# Side-chain swaps in a nanobody against a DUF6916 protein

The surface this nanobody covers is mostly β-strand, with hydrophobic side chains and accessible backbone groups, bordered by loops and the N-terminal segment. It belongs to our target, a DUF6916 domain-containing protein from Gammaproteobacteria. Every structure and binding outcome here comes from computation, and none is measured.

Target sequence: MQQISQERFTQHQGSQFEVLAAPDYPLQLEAVNSSTPPSPEFEAFSLNFSGPRPHLPQATYVLQHAELGELALFITPVAERGGRIEYESVFVRQRVA

Starting nanobody: QVQLVESGGGLVQPGGSLRLSCAASGITDDMFLGGWYRQAPGKQRELVARSISPGRIEYADSVKGRFTISRDNDKSTVYLQMNSLKPEDTAVYYCNIIEVQQRGPGGDDSWGQGTQVTVSS

The predicted pose of the binder on its target:
Amino acid sequence: MQQISQERFTQHQGSQFEVLAAPDYPLQLEAVNSSTPPSPEFEAFSLNFSGPRPHLPQATYVLQHAELGELALFITPVAERGGRIEYESVFVRQRVA
Amino acid sequence: QVQLVESGGGLVQPGGSLRLSCAASGITDDMFLGGWYRQAPGKQRELVARSISPGRIEYADSVKGRFTISRDNDKSTVYLQMNSLKPEDTAVYYCNIIEVQQRGPGGDDSWGQGTQVTVSS
Repeated sequence: MQQISQERFTQHQGSQFEVLAAPDYPLQLEAVNSSTPPSPEFEAFSLNFSGPRPHLPQATYVLQHAELGELALFITPVAERGGRIEYESVFVRQRVA
Repeated sequence: QVQLVESGGGLVQPGGSLRLSCAASGITDDMFLGGWYRQAPGKQRELVARSISPGRIEYADSVKGRFTISRDNDKSTVYLQMNSLKPEDTAVYYCNIIEVQQRGPGGDDSWGQGTQVTVSS
């Protein structure tokens, strides 16, 4: 699997990811948010997703995306608003040289 | 940095069983998914079994009902239990750890060096 940049995620806001363990569950990328990294060699950002009830438990999932390919993300349900579940994937990782 | 050490391979008769282990140092959380692949001589590496979320396993059709993948969360060890072994299961078996995108650079697919399984009478 190839590392996916924050910019590539941002280019695909509004798109859907397939959850391989739950193929009928549409996971939609709503936002990509920058954060302050702990030091200059790190980057920090988060992905916000939404999906229907019932929520996916907090876990790592293999996802499939039409343009980004297959990827694994740790995904946490963080809220329910307007009948939808909101999720977050938090990135604090070393920058690629 | 994840490092992988496979063990448990060997020579076994048809119908026998083996349990492969993959010790994965550097794993302390749920941000990794374990898998097993195999490669027979002259063939490409093929999926045997992999976790795609906790409790959900993708198995190759040729091993369904005979092989089981599992994980010991406390020891960061991934297992492959192989039952009812057949000569066509003969291959080098490789452990694989799928890292989440949040981990950053390092092998996005971490692999062990492999362990030989030979099924013959």

Numbering runs sequentially along each chain, with no antibody scheme. Swaps are always in the binder, and each variant is built from and compared with the incumbent, the best design so far.

Initially, CDR1 lies against target Thr60 and Phe74. CDR2 covers target Leu20, Ala21 and the strand around Val62, and its Arg50 forms a salt bridge with target Glu70. CDR3 spans the target's N-terminus, Leu71 through Phe74, and Phe91.

## Q102P

Q102P is predicted to weaken affinity sharply. In CDR3, Gln102 rests against target Leu73, Phe74 and Phe91 and hydrogen-bonds to the Phe74 backbone. With proline, no reliable pose emerges. Its ring cannot make that bond and may also distort the loop.

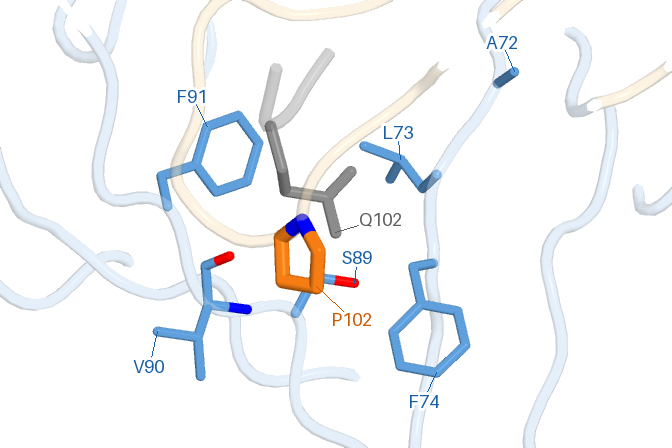
Q102P laid onto the earlier pose near target Leu73, Phe74 and Phe91, with the old side chain gray, the new one orange and target residues blue. In every panel, a dashed line is a polar contact in that particular model; the discussion ignores those that don't recur across predictions.

## V100P

Carrying V100P, the binder is expected to bind better than the incumbent. Val100 in CDR3 contacts target Thr60, Ala72 and Leu73, whereas proline sits against Leu73 and Phe74. The backbone of binder Met31 also gains a hydrogen bond to Thr60. Proline probably suits this hydrophobic patch while stiffening the loop in a useful shape. This variant becomes the incumbent.

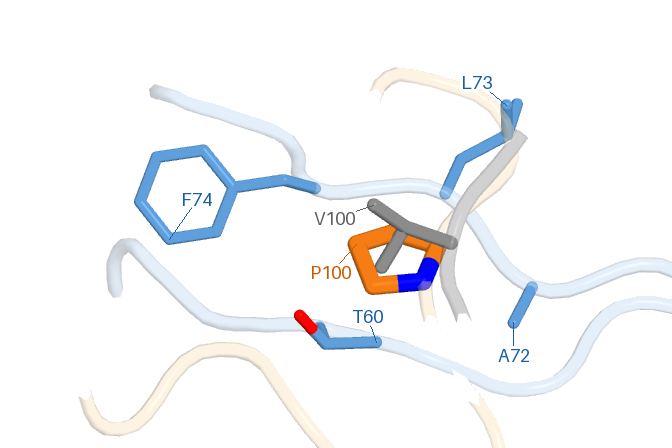
V100P with target Thr60, Ala72, Leu73 and Phe74.

## L33D and D109W

Together, L33D and D109W seem to hurt predicted binding badly. Leu33 in CDR1 leans on target Thr60, while Asp109 in CDR3 only grazes target Met1. The variant has no dependable pose. Putting a charge in place of a packed leucine is a plausible cause, but the bulky tryptophan could contribute.

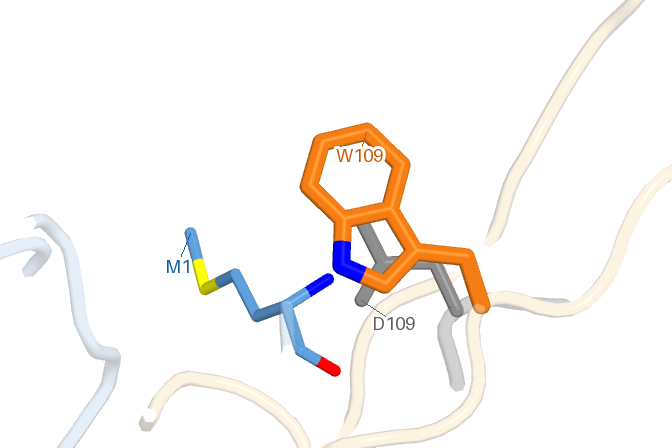
D109W laid onto the earlier pose beside target Met1.

## S51D and I52F

Modelled with the target, the S51D/I52F variant looks like a much weaker binder. In CDR2, Ser51 brushes target Val62, while Asp51 makes no lasting contact. Ile52 fits against target Leu20, Ala21 and Val62 and pairs backbones with Val62. Phenylalanine loses Ala21 and the backbone bond, and binder Gln101 loses target Leu71. The ring may be too large, though the new charge next door could also be responsible.

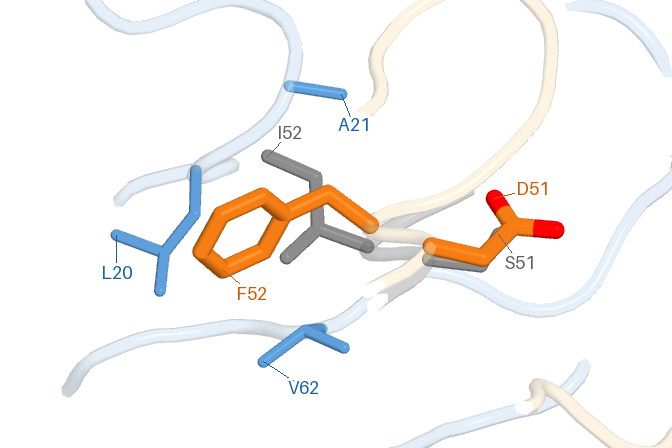
S51D and I52F with target Leu20, Ala21 and Val62.

## Q102W and D109V

The Q102W/D109V variant is computed to bind far less strongly than the incumbent. Trp102 trades glutamine's contacts with target Phe74 and Phe91 for a backbone bond with target Val92, and Val109 drifts off target Met1. Binder Pro100 picks up target Thr60, but binder Gln101 loses Ile4, Leu71 and Leu73. The indole may displace the loop, although neither swap is isolated.

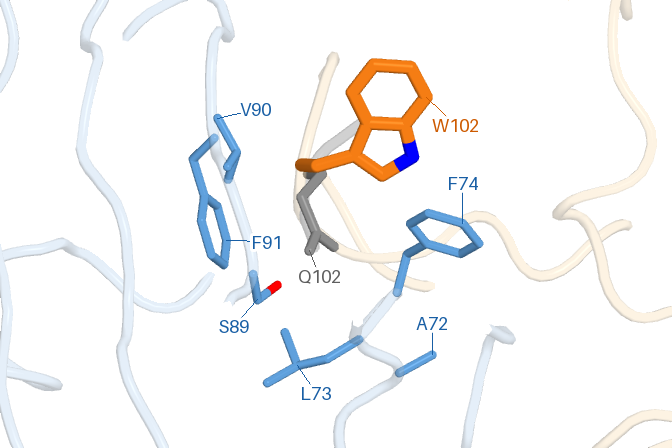
Q102W with target Ala72 through Phe74 and Ser89 through Phe91.

## M31Q and S53G

With M31Q and S53G, predicted affinity increases. Gln31 in CDR1 keeps methionine's contact with target Phe74 and the backbone bond to Thr60. In CDR2, Ser53 lies against target Tyr61, whereas glycine only skims that region and binder Pro54 gains Tyr61. Glycine may let the loop settle closer, but the credit belongs to the pair. Both swaps join V100P in the incumbent.

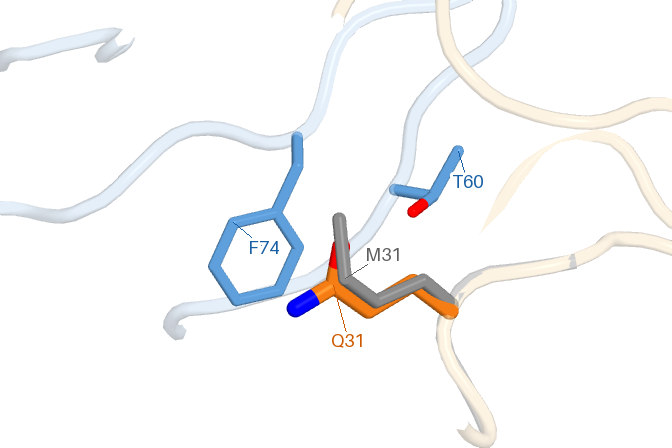
M31Q with target Thr60 and Phe74.

## Q101W

Q101W weakens predicted affinity. Gln101 in CDR3 nestles among target Gln3, Ile4, Leu71, Leu73 and Phe91. Its side chain hydrogen-bonds to the Gln2 and Ile4 backbones, and its own backbone bonds to Ala72 and Arg93. Tryptophan touches Gln2, Ile4 and Phe91 but makes none of those bonds, and other CDR3 contacts with target Met1 and Leu73 disappear. The site apparently needs a slender polar group despite its greasy lining.

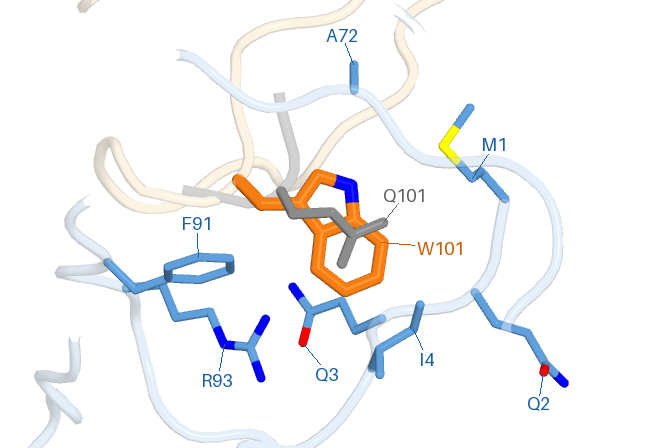
Q101W with target Met1 through Ile4, Ala72, Phe91 and Arg93.

## R50K and I52T

Carrying R50K and I52T, the binder is predicted to bind far worse than the incumbent. Lys50 keeps the salt bridge to target Glu70. Thr52 keeps target Leu20, Val62 and the backbone pairing, but loses Ala21. That small change hardly explains such a drop. A hydroxyl may be unwelcome in this hydrophobic spot, or lysine may be a poor substitute for arginine.

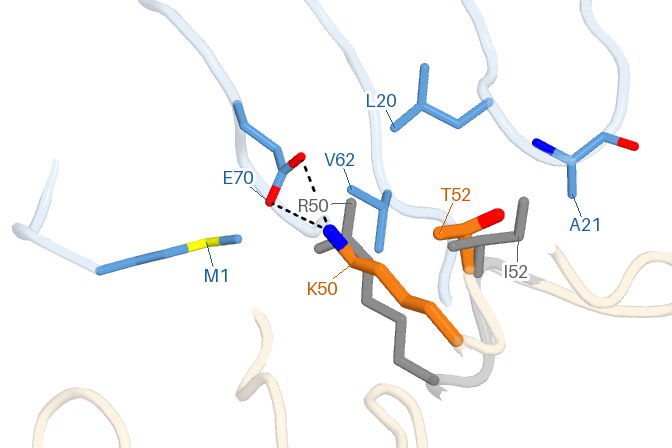
R50K and I52T with target Leu20, Ala21, Val62 and Glu70.

## E99S and P105A

E99S and P105A seem to matter little for predicted binding. In CDR3, Glu99 and its replacement both just brush target Ala72. Pro105 grazes target Gln3, and alanine adds only faint contact with target Gln94 and Val96. These side chains look peripheral, and the incumbent stays.

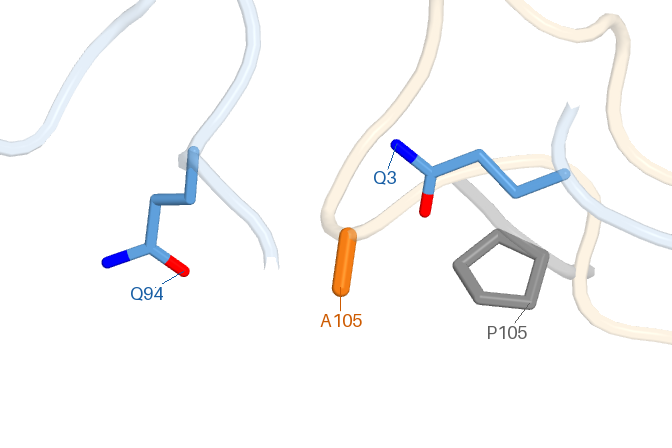
P105A near target Gln3 and Gln94, with the old binder laid onto the new pose.

## P100Q and Q102M

The modelled P100Q/Q102M variant appears to be a weaker binder. Pro100 now contacts target Thr60, Leu73 and Phe74, of which glutamine keeps only Leu73. Met102 has no persistent contact and lacks the amide that bonds to the Phe74 backbone. Binder Ile98 and Gln101 also lose contacts with the target's N-terminus. Either swap could be loosening CDR3.

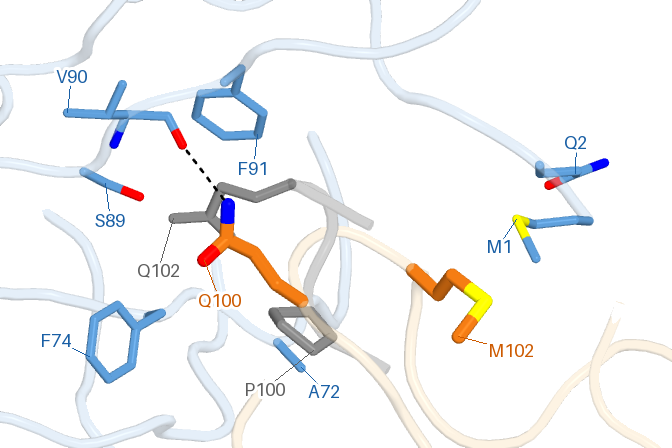
P100Q and Q102M with target Met1, Gln2, Ala72, Phe74 and Phe91.

## I52L and D108S

The I52L/D108S variant is expected to bind about as strongly as the incumbent. Leu52 preserves isoleucine's contacts with target Leu20, Ala21 and Val62, including the backbone pairing. Asp108 in CDR3 touches target Met1 and hydrogen-bonds to its backbone, while serine hardly reaches it. Binder Arg56 also loses its bond to the Ala21 backbone. These edge bonds appear dispensable, but neither swap is kept.

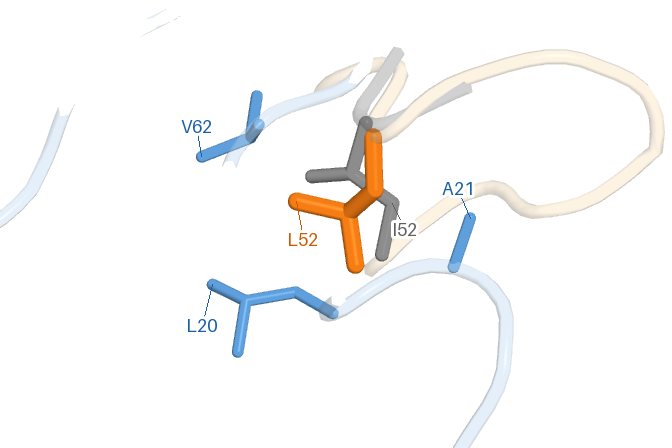
I52L with target Leu20, Ala21 and Val62.

## L33H

As a result of L33H, computed affinity falls steeply. Histidine still meets target Thr60, but binder Gln31 loses its hold on Thr60 and Phe74, and binder Pro100 loses Phe74 too. Binder Gln102 gains target Leu73 without making up the difference. Leucine's shape and nonpolar character probably help seat the neighbouring residues in a way a flat, polar ring cannot.

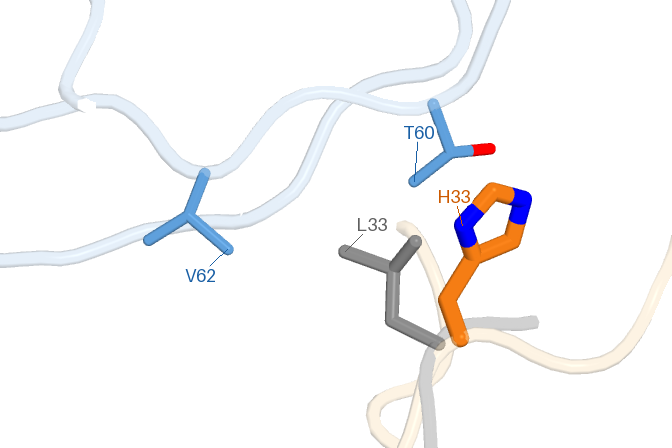
L33H with target Thr60 and Val62.

## G53S and Q101E

G53S with Q101E is predicted to weaken affinity. Ser53 regains target Tyr61 as binder Pro54 loses it. Glu101 retains much of glutamine's network but drops Gln3 and the bond to the target's Gln2 backbone, while binder Ile98 loses target Met1. A carboxylate cannot donate a hydrogen bond and is costly to bury, which may explain the result. Undoing the earlier glycine swap could also contribute.

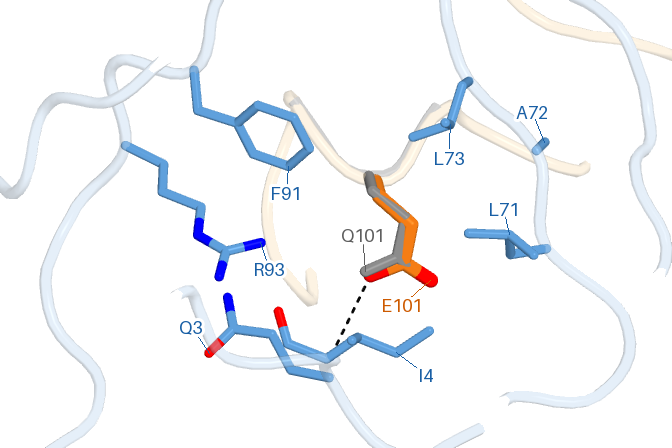
Q101E with target Gln3, Ile4, Leu71 through Leu73, Phe91 and Arg93.

## L33N and D108N

Carrying L33N and D108N, the binder is modelled as binding much worse than the incumbent. Asn33 lets go of target Thr60, and Asn108 of target Met1. Binder Gln31 again loses Thr60 and Phe74, and binder Ile98 loses Met1, though Pro105 gains target Gln94. The resemblance to L33H and the earlier tolerance of serine at 108 make position 33 the likelier cause.

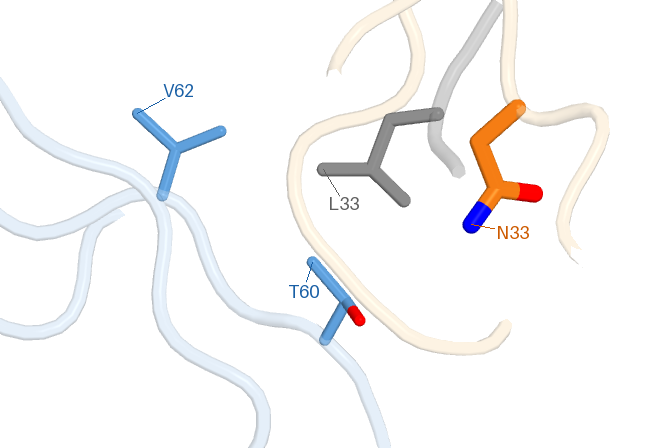
L33N with target Thr60 and Val62.

## D108Y

D108Y seems to make no real difference to predicted binding. Tyrosine lies against target Met1 without aspartate's bond to its backbone, and binder Gln102 picks up target Leu73. This edge position presumably has room for varied side chains. The incumbent keeps Asp108.

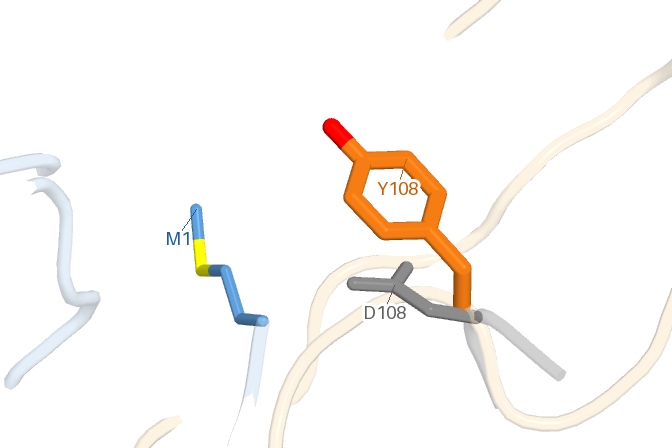
D108Y beside target Met1.

## L33G

In the modelled complex, the L33G variant looks like a far weaker binder. Glycine loses leucine's contact with target Thr60, binder Gln31 loses its backbone bond there, and binder Ile98 slips off target Met1. Since glycine adds neither bulk nor charge, the simplest inference is that leucine itself supplies needed support.

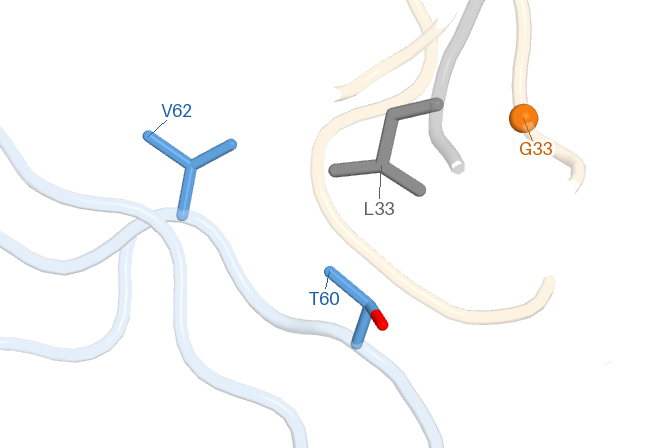
L33G with target Thr60 and Val62.

## I52V

The I52V variant should bind about as strongly as the incumbent, according to the prediction. Valine keeps target Leu20, Ala21, Val62 and the backbone pairing, although binder Arg56 loses its bond to Ala21. Valine and threonine are similar in shape, so the earlier R50K/I52T drop more likely reflects polarity or the lysine than reduced size. Ile52 stays.

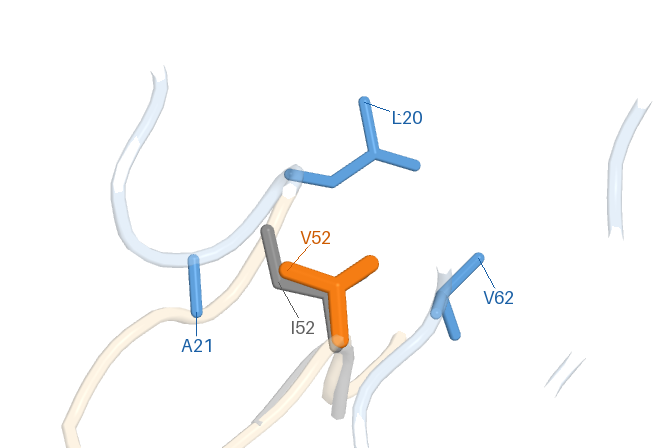
I52V with target Leu20, Ala21 and Val62.

## Q102N

With Q102N, predicted affinity holds roughly level. Asparagine keeps target Phe74 and Phe91 and the Phe74 backbone bond, adding a bond to the Val90 backbone. Binder Arg103 gains Phe74 and Asp109 gains Met1, while Gln101 and Asp108 lose their bonds to target Arg93 and Met1, respectively. Unlike proline, tryptophan and methionine, asparagine retains an amide, which seems to be the useful feature. The incumbent is unchanged.

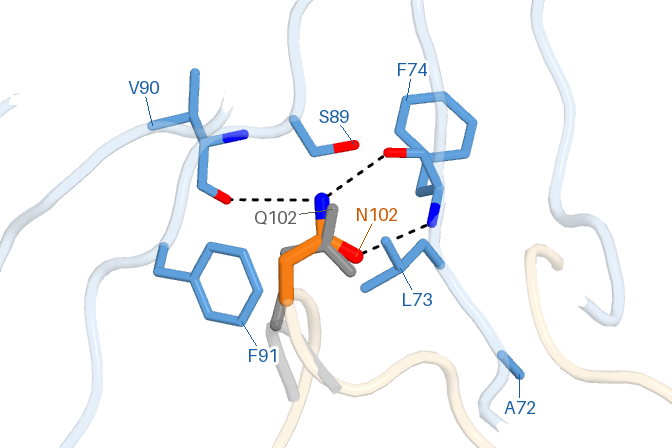
Q102N with target Ala72 through Phe74 and Ser89 through Phe91.

## P54D

P54D leaves predicted affinity essentially as is. Pro54 in CDR2 rests on target Ala59 and Tyr61. Aspartate keeps Tyr61 and exchanges Ala59 for target Pro57, while binder Arg56 loses its bond to Ala21. The position is probably exposed enough to accept a charge, and the swap is not retained.

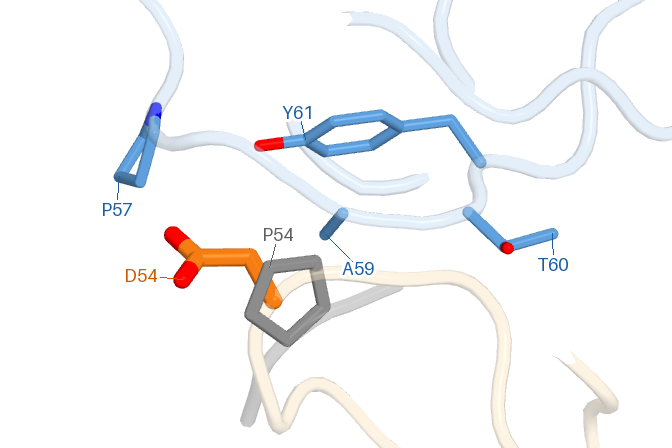
P54D with target Pro57 and Ala59 through Tyr61.

## The resulting design

The best design carries M31Q, S53G and V100P. It is predicted to bind far better than the starting nanobody, with a confidently modelled interface.

Final sequence: QVQLVESGGGLVQPGGSLRLSCAASGITDDQFLGGWYRQAPGKQRELVARSIGPGRIEYADSVKGRFTISRDNDKSTVYLQMNSLKPEDTAVYYCNIIEPQQRGPGGDDSWGQGTQVTVSS

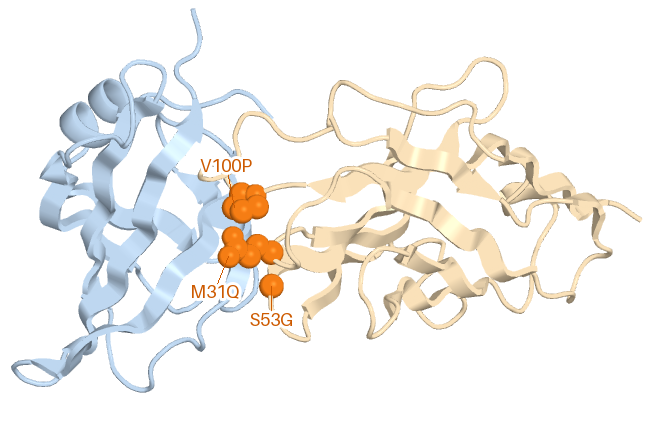
The whole final complex, with the target pale blue, the binder pale orange and side chains that differ from the start as orange spheres.

## What this target wants from a binder

The predictions favor a CDR3 that combines hydrophobic packing with hydrogen bonds to the target's backbone. Binder Pro100 covers target Thr60, Leu73 and Phe74. Gln101 reaches between target Ile4, Leu73 and Phe91 with a neutral amide, and position 102 does best with glutamine or asparagine bonding to the Phe74 backbone.

In CDR1, they favor Leu33 against target Thr60. In CDR2, they favor isoleucine, leucine or valine at 52, facing target Leu20, Ala21 and Val62, with Arg50 retained opposite Glu70. Gln31 and Gly53 are favored as a pair. Binder positions 54, 99, 105 and 108 tolerate the swaps seen in the variants that hold level, without a predicted gain.

The predictions argue against glycine or polar residues at 33, tryptophan at 101 and proline at 102. Variants with phenylalanine or threonine at 52, glutamate at 101, or tryptophan or methionine at 102 also fare worse, though each carries a second swap that may share the blame.